Our target was a winged helix-turn-helix transcriptional regulator from Demequina, or possibly one domain of it. The site was mostly helical, and I will divide it into three areas: a stretch near the N-terminus, from proline 6 to phenylalanine 15; a middle stretch running from the low twenties into the thirties; and a group of leucines near the C-terminus.

Here is the target sequence: MADNGPDPTLVVSVFARECTSRALFEDVTGKWASLVLLALDEGPRRFGELRRRVEGVSEKMLSQALKTLEGGGMVARTAHPQSPPRVDYELTELGAQVAARLRGLALLLEDTAAARLSD

And here is the starting design, a 91-residue minibinder: SDATDEFYHRLLVLLYAEYFKSIFRYAERKGATDEQLDEIAERFRDYMVDGLIKAGVSEEILEWGLEVYNEALRALRRAHRARKAASSSSS

Here is the predicted structure of the unmutated complex.
Amino acid sequence: MADNGPDPTLVVSVFARECTSRALFEDVTGKWASLVLLALDEGPRRFGELRRRVEGVSEKMLSQALKTLEGGGMVARTAHPQSPPRVDYELTELGAQVAARLRGLALLLEDTAAARLSD
Amino acid sequence: SDATDEFYHRLLVLLYAEYFKSIFRYAERKGATDEQLDEIAERFRDYMVDGLIKAGVSEEILEWGLEVYNEALRALRRAHRARKAASSSSS
């Protein structure tokens, strides 16, 4: 009977295998991390610009969100060779793909109860 | 702000729904039985509810989140059955 069934531990392994995907999900779904991704979807920004764009975020929380997103491979810090150096935060390719998905969901939420449905 | 919290809480519900679809489809590709897919869905619902509660969502948003989850599950089950039917008829 079990010879044609899937791995009997599949349910447990789905949630265990998803530890990497779950870590990414939990990084993205942090309040400030998700708002930072949306802000950077608009283009590269310096730290101060991000703080102003993400209403209500403290410097501590913004720094933590950026470190989380950098660690997850979604944000890159770029230092331009200038005096003094200009530091921009920007989305990686992965970060851009995630942010695009977030943007789609955000636009859906910003519509009223008569939100336009995409076919 | 309160408006920002409300926006984030609703966004979080939609993010859980997207993640659920990803997990369900992955299990499908790995040959999960209908019973295993049901168990995965049940465990995911518990995961989502726990996460929404920890985020401090209102009772209204939690109820809406469960509606969104159930709609996603129904759509996933319909697609799963259609794929099984197509596979059987093509052989």

The binder met the target mainly through its first two helices. Every structure and every effect on binding that I describe was predicted by computation, and none was measured. At each step, a script made two mutations in the binder, and the result was compared with the baseline, the best design up to that point.

## Step 1: L15K and A27F

We began with L15K and A27F, a pair strongly disfavored by the calculation. In the baseline, L15 on helix 1 lay against the target's T29, L102 and L105, while A27 only grazed the target's L10 and V14. The variant could not be placed reliably. Burying a charged lysine among leucines is a plausible cause, though the bulky phenylalanine may also have interfered.

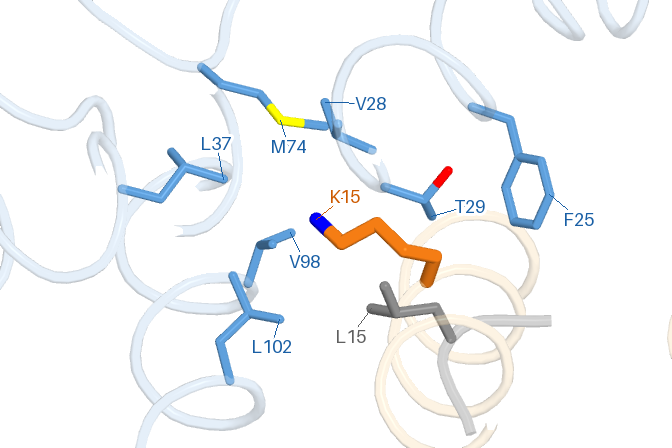
Binder mutation L15K near the target's T29 and L102, with the old side chain gray, the new one orange and target residues blue. Each close-up shows one of several predicted models, with close polar atoms joined by dashes; the text counts only contacts that most of the models share.

## Step 2: L11E and L12I

With L11E and L12I, predicted binding was greatly reduced. Both positions were on helix 1, where L11 had nestled among the target's L102, L105 and L109, and L12 had touched its T29. No trustworthy complex emerged. I would suspect the glutamate first, since a carboxylate gives up water at great cost and leucines offer it nothing in return.

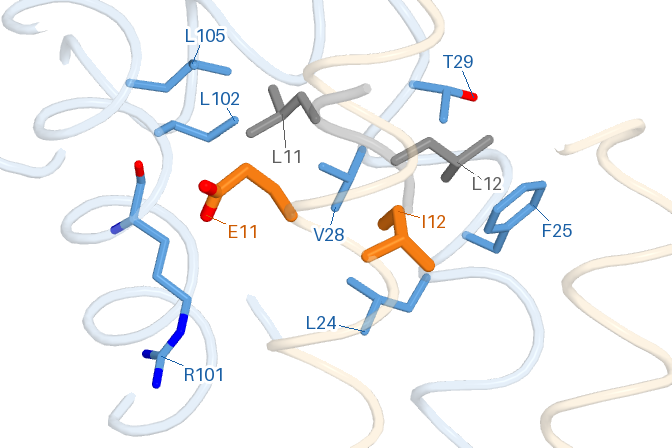
Binder mutations L11E and L12I, with the target's T29, L102 and L105.

## Step 3: Y19E and F44Y

Next came Y19E and F44Y, which left predicted binding essentially unchanged. Like the tyrosine before it, E19 rested against the target's R22 and F25, and it added a salt bridge to R22. On helix 2, Y44 kept the contact with the target's F15, and Y47 gained a hydrogen bond to R22. The new polar interactions may simply have offset the loss of a ring. The baseline stayed as it was.

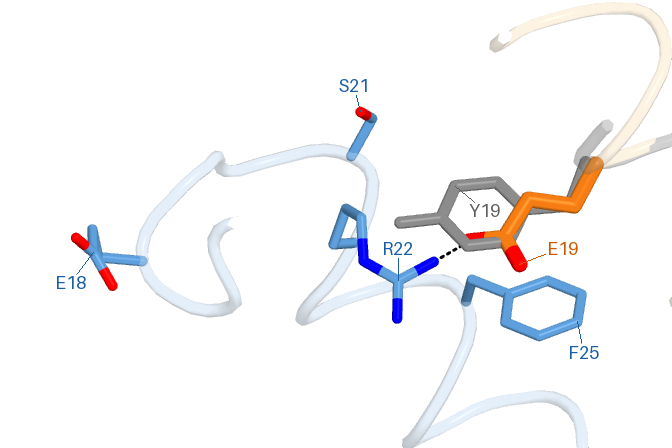
Binder mutation Y19E beside the target's R22 and F25.

## Step 4: L11A and Y16K

The variant carrying L11A and Y16K was predicted to bind far worse. Its position on the target was uncertain, so we can reason only from the old contacts. Alanine was probably too short to reach the target leucines that L11 had touched, and lysine replaced a ring that had leaned on the target's F25. Either loss could have mattered.

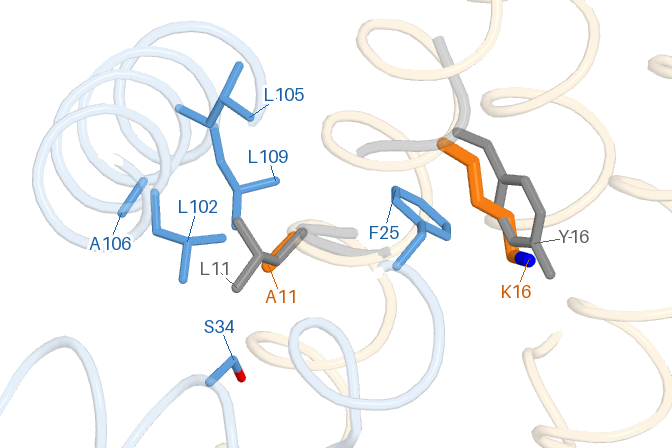
Binder mutations L11A and Y16K, with the target's F25, L102, L105 and L109.

## Step 5: L11K and I23L

The calculation strongly disfavored L11K with I23L. Again there was no dependable model of the complex. I23 had only brushed the target's V14, and leucine is a conservative substitute, so suspicion falls mainly on position 11. Taken with the glutamate result, this suggests that the target's leucine patch accepted neither sign of charge.

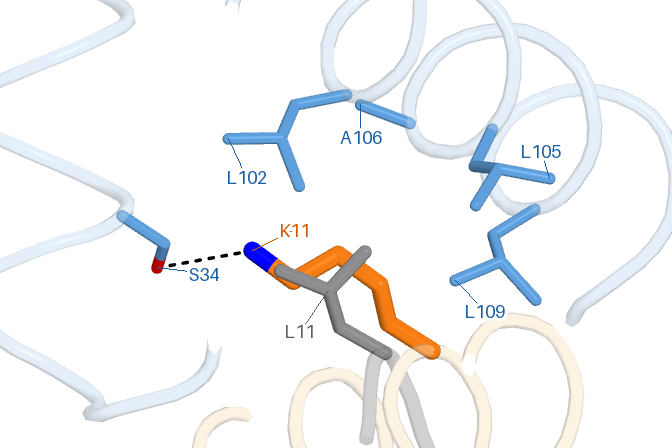
Binder mutation L11K among the target's L102, L105 and L109.

## Step 6: R10Q and Y16D

R10Q together with Y16D sharply reduced predicted binding. In the baseline, R10 lay along the target's L109, presumably using the hydrocarbon part of its long side chain, and Y16 met the target's F25. The variant had no well-defined placement. Glutamine has less reach than arginine, and aspartate is a poor partner for an aromatic face, but we cannot separate the two effects.

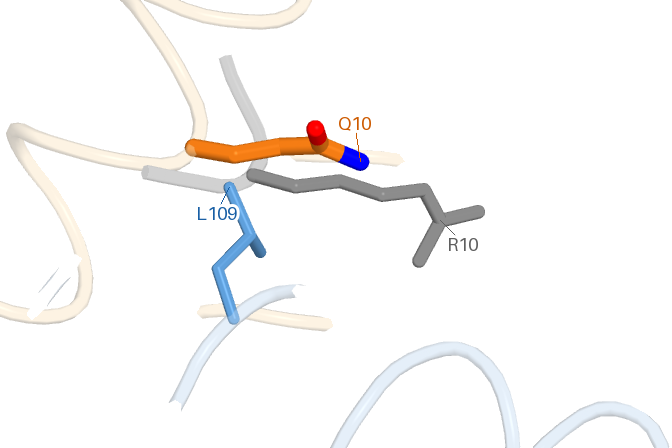
Binder mutation R10Q next to the target's L109.

## Step 7: Y16L and F44I

After Y16L and F44I, the design was predicted to bind worse. L16 still touched the target's F25, and I44 still touched its F15. Elsewhere, the binder's L12 lost the target's T29, while its L15 picked up F25 and its A32 reached L10. Each mutation traded a ring for a smaller aliphatic group, so perhaps the target's phenylalanines were less well covered.

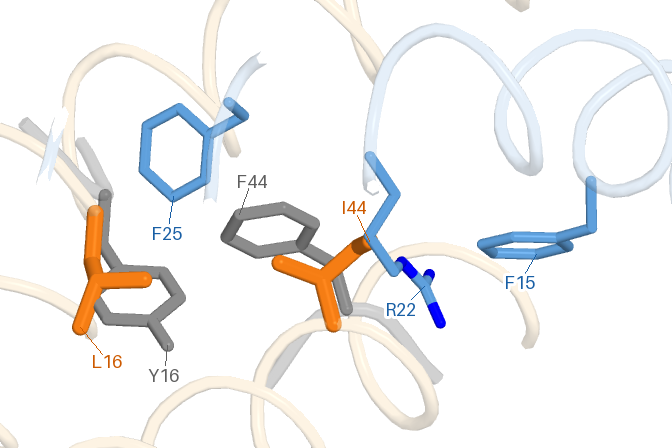
Binder mutations Y16L and F44I, with the target's F25 and F15.

## Step 8: T4I and Y8T

T4I and Y8T, both early in helix 1, were favored by the calculation. T4 had just grazed the target's L35, and I4 lightly touched both L35 and E55. Y8 had lain across the target's G30 and K31, hydrogen bonding to the backbone of T29; T8 gave that up and contacted L35 instead. The binder's F7 also lost the target's L38.

These contacts do not readily explain the gain, although isoleucine may have been a better neighbor for L35. Both mutations went into the new baseline.

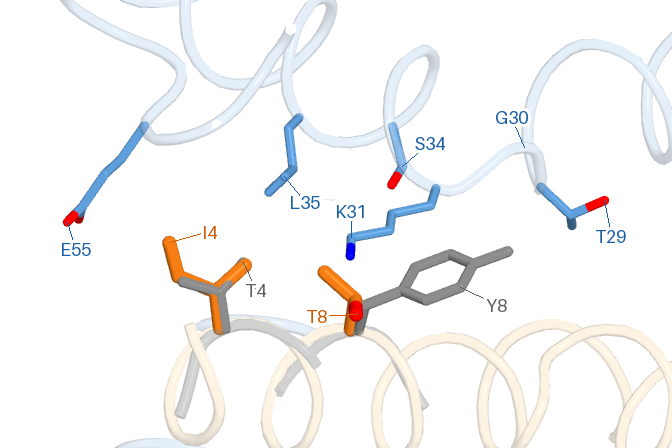
Binder mutations T4I and Y8T, with the target's T29, G30, K31, L35 and E55.

## Step 9: L14P and K30R

On that new baseline, L14P and K30R greatly reduced predicted binding. Like the lysine, R30 touched the target's L10, and it added a salt bridge to D7 and a hydrogen bond to S13. But where L14 had spanned the target's L105 and L109, proline reached only L105. Among other shifts, the binder's F7 lost L109 and its F44 lost the target's F15. Proline lacks the backbone amide hydrogen a helix needs, so distortion of helix 1 probably outweighed the new bonds.

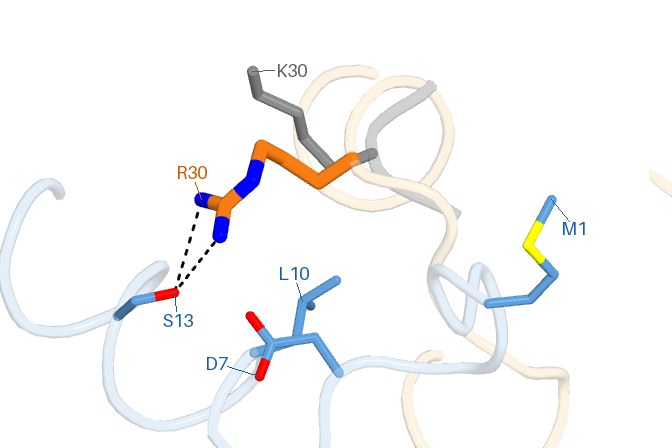
Binder mutation K30R near the target's D7, L10 and S13.

## Step 10: I4S and R10K

The pair I4S and R10K was disfavored by the calculation. S4 left the target's L35 and E55 and hydrogen bonded to its R116. K10 kept the contact with the target's L109, where R10 had also been close to the like-charged R116. Although the binder's F7 gained contacts, its I23 and F44 lost the target's V14 and F15. Those nonpolar contacts may have been worth more than an exposed hydrogen bond.

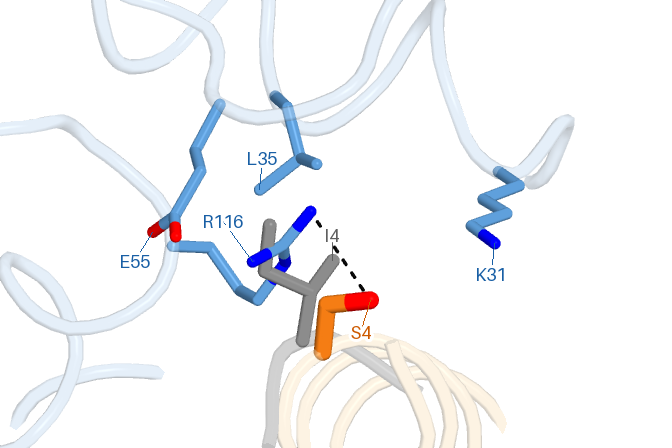
Binder mutation I4S, with the target's L35, E55 and R116.

## Step 11: A32S and Y47T

For A32S with Y47T, predicted binding was much reduced. A32, in the loop between the helices, had made only slight contact with the target's L10. Y47, on helix 2, had both rested against the target's F25 and hydrogen bonded to its E26. The variant could not be positioned with confidence, but threonine seems too short to do both of the tyrosine's jobs.

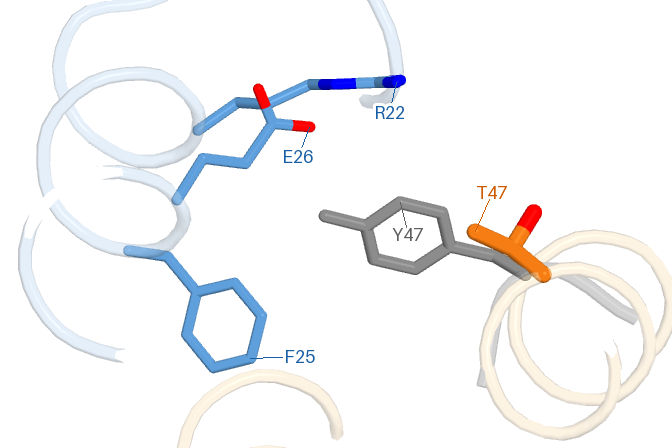
Binder mutation Y47T, laid onto the earlier design's pose, with the target's R22, F25 and E26.

## Step 12: L11F and K30V

L11F and K30V gave a design predicted to bind far worse. F11 kept the target's L102, L105 and L109 and added S34 and A106, while V30 still touched the target's L10. Farther along, the binder's I23 and F44 lost the target's V14 and F15. The larger ring may have nudged the binder out of position, though the valine could share the blame. Notice that touching more residues locally did not ensure a better prediction.

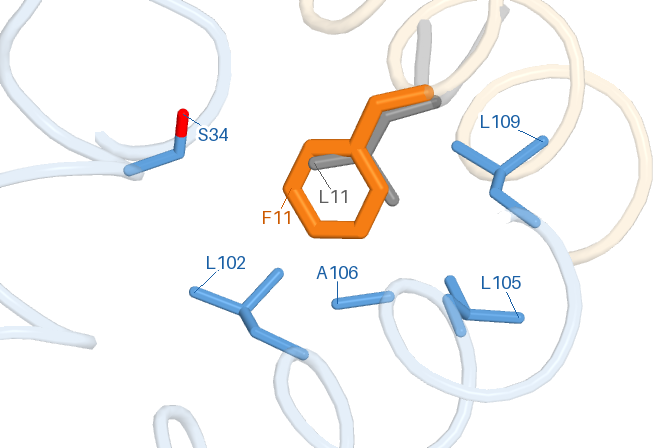
Binder mutation L11F among the target's S34, L102, L105, A106 and L109.

## Step 13: L15Q and F44H

The calculation also weighed heavily against L15Q and F44H. Both put polar groups where nonpolar ones had been: L15 against the target's T29, L102 and L105, and F44 against its F15. No reliable arrangement was found. As with lysine at position 15, the likely cost was burying polar atoms without partners, here possibly in both places.

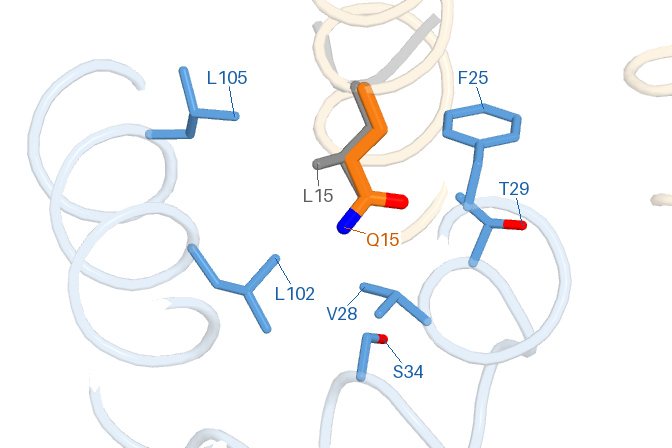
Binder mutation L15Q, laid onto the earlier design's pose, with the target's T29, L102 and L105.

## Step 14: Y19F and I23V

With Y19F and I23V, predicted binding dropped steeply. F19 stayed against the target's S21, R22 and F25 and reached E18, but lost the tyrosine's hydrogen bond to the R22 backbone. Position 23 moved from the target's V14 to E18, and the binder's F44 lost F15. Since glutamate had been tolerated at position 19, a polar tip may matter more there than the ring. The shorter valine could equally have been responsible.

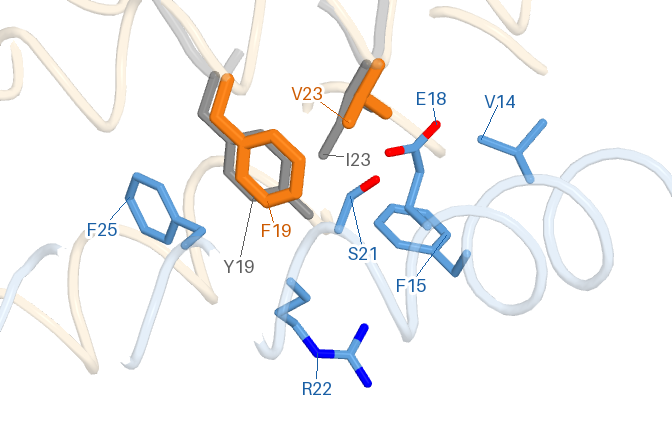
Binder mutations Y19F and I23V, with the target's V14, E18, S21, R22 and F25.

## Step 15: L14M and I40T

The design with L14M and I40T was predicted to bind worse. M14 preserved the leucine's contacts with the target's L105 and L109. On helix 2, however, I40 had covered the target's V11, V14 and F15, and T40 retained only F15. The binder's I23 also shifted from V14 to F15. The smaller, more polar threonine looks the likelier cause.

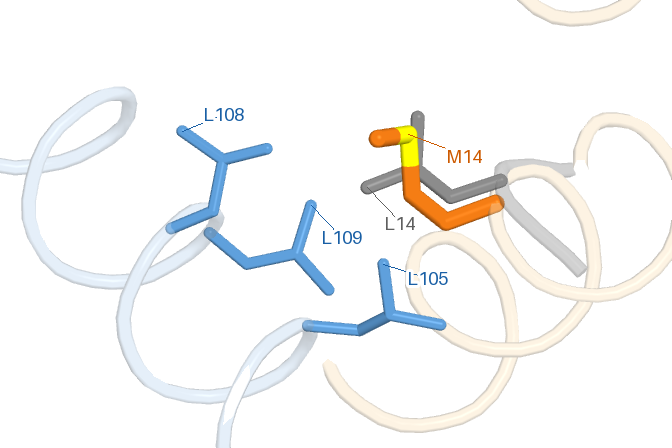
Binder mutation L14M beside the target's L105, L108 and L109.

## Step 16: T8Y and L15M

With T8Y and L15M, predicted binding was improved. Position 8 left the target's L35, and the restored tyrosine lay over G30 and K31, hydrogen bonding to the backbone of both T29 and K31. M15 kept the target's T29 and L102 but not L105, and the binder's F7 regained L38.

Flexible, nonpolar methionine may have allowed a better fit, though neither mutation was tested alone. Tyrosine's return also cautions us against crediting threonine for step 8. Both mutations were kept.

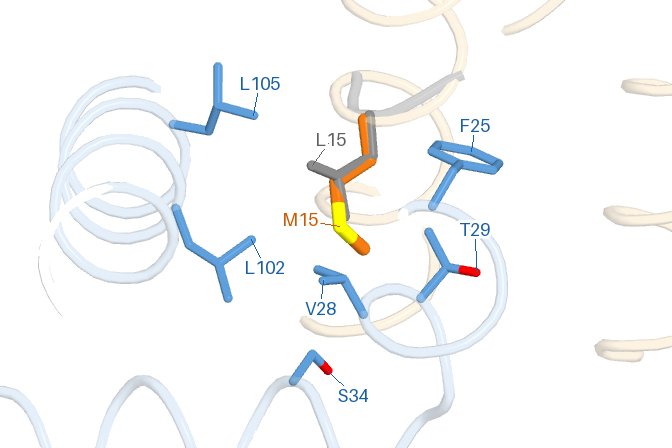
Binder mutation L15M, with the target's T29, L102 and L105.

## What the target wants

Step 16 gave the best design overall. It differed from the start only by T4I and L15M, yet was predicted to bind far better, with a confidently modelled interface.

Here is its sequence: SDAIDEFYHRLLVLMYAEYFKSIFRYAERKGATDEQLDEIAERFRDYMVDGLIKAGVSEEILEWGLEVYNEALRALRRAHRARKAASSSSS

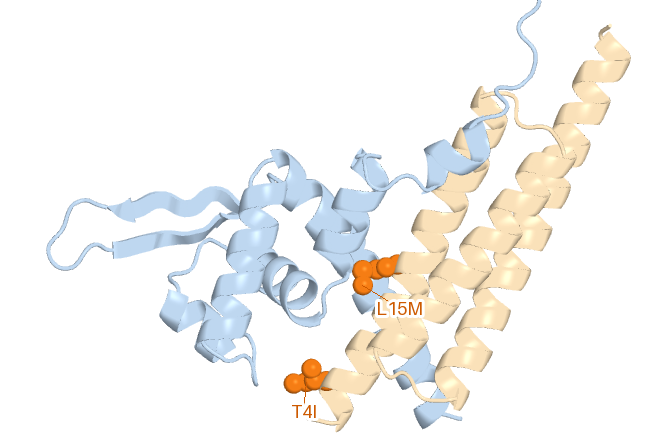
The final complex, with the target pale blue, the binder pale orange and the side chains that differ from the start as orange spheres.

So what did the predictions favor? Bearing in mind that mutations always came in pairs, they favored a nonpolar face on helix 1 against the target's C-terminal leucines: F7, leucine at 11 and 14, and methionine or leucine at 15. Position 11 looked especially demanding, since charged, smaller and larger replacements all appeared in much poorer designs.

Against the target's middle stretch, the best design used tyrosines: Y8 bonding to the backbone, Y16 on F25, Y19 by R22, and Y47 bridging F25 and E26. Glutamate was a tolerated alternative at 19. It also had isoleucine at 4, and D5 forming a salt bridge with the target's K31. For the target's V11, V14 and F15, the predictions favored isoleucine at binder positions 23 and 40 and an aromatic ring at 44.

They argued against charged or polar groups facing the leucine patch, proline within helix 1, and shortening the side chains that covered the target's phenylalanines. Added hydrogen bonds and salt bridges did not rescue designs that had lost nonpolar contacts elsewhere.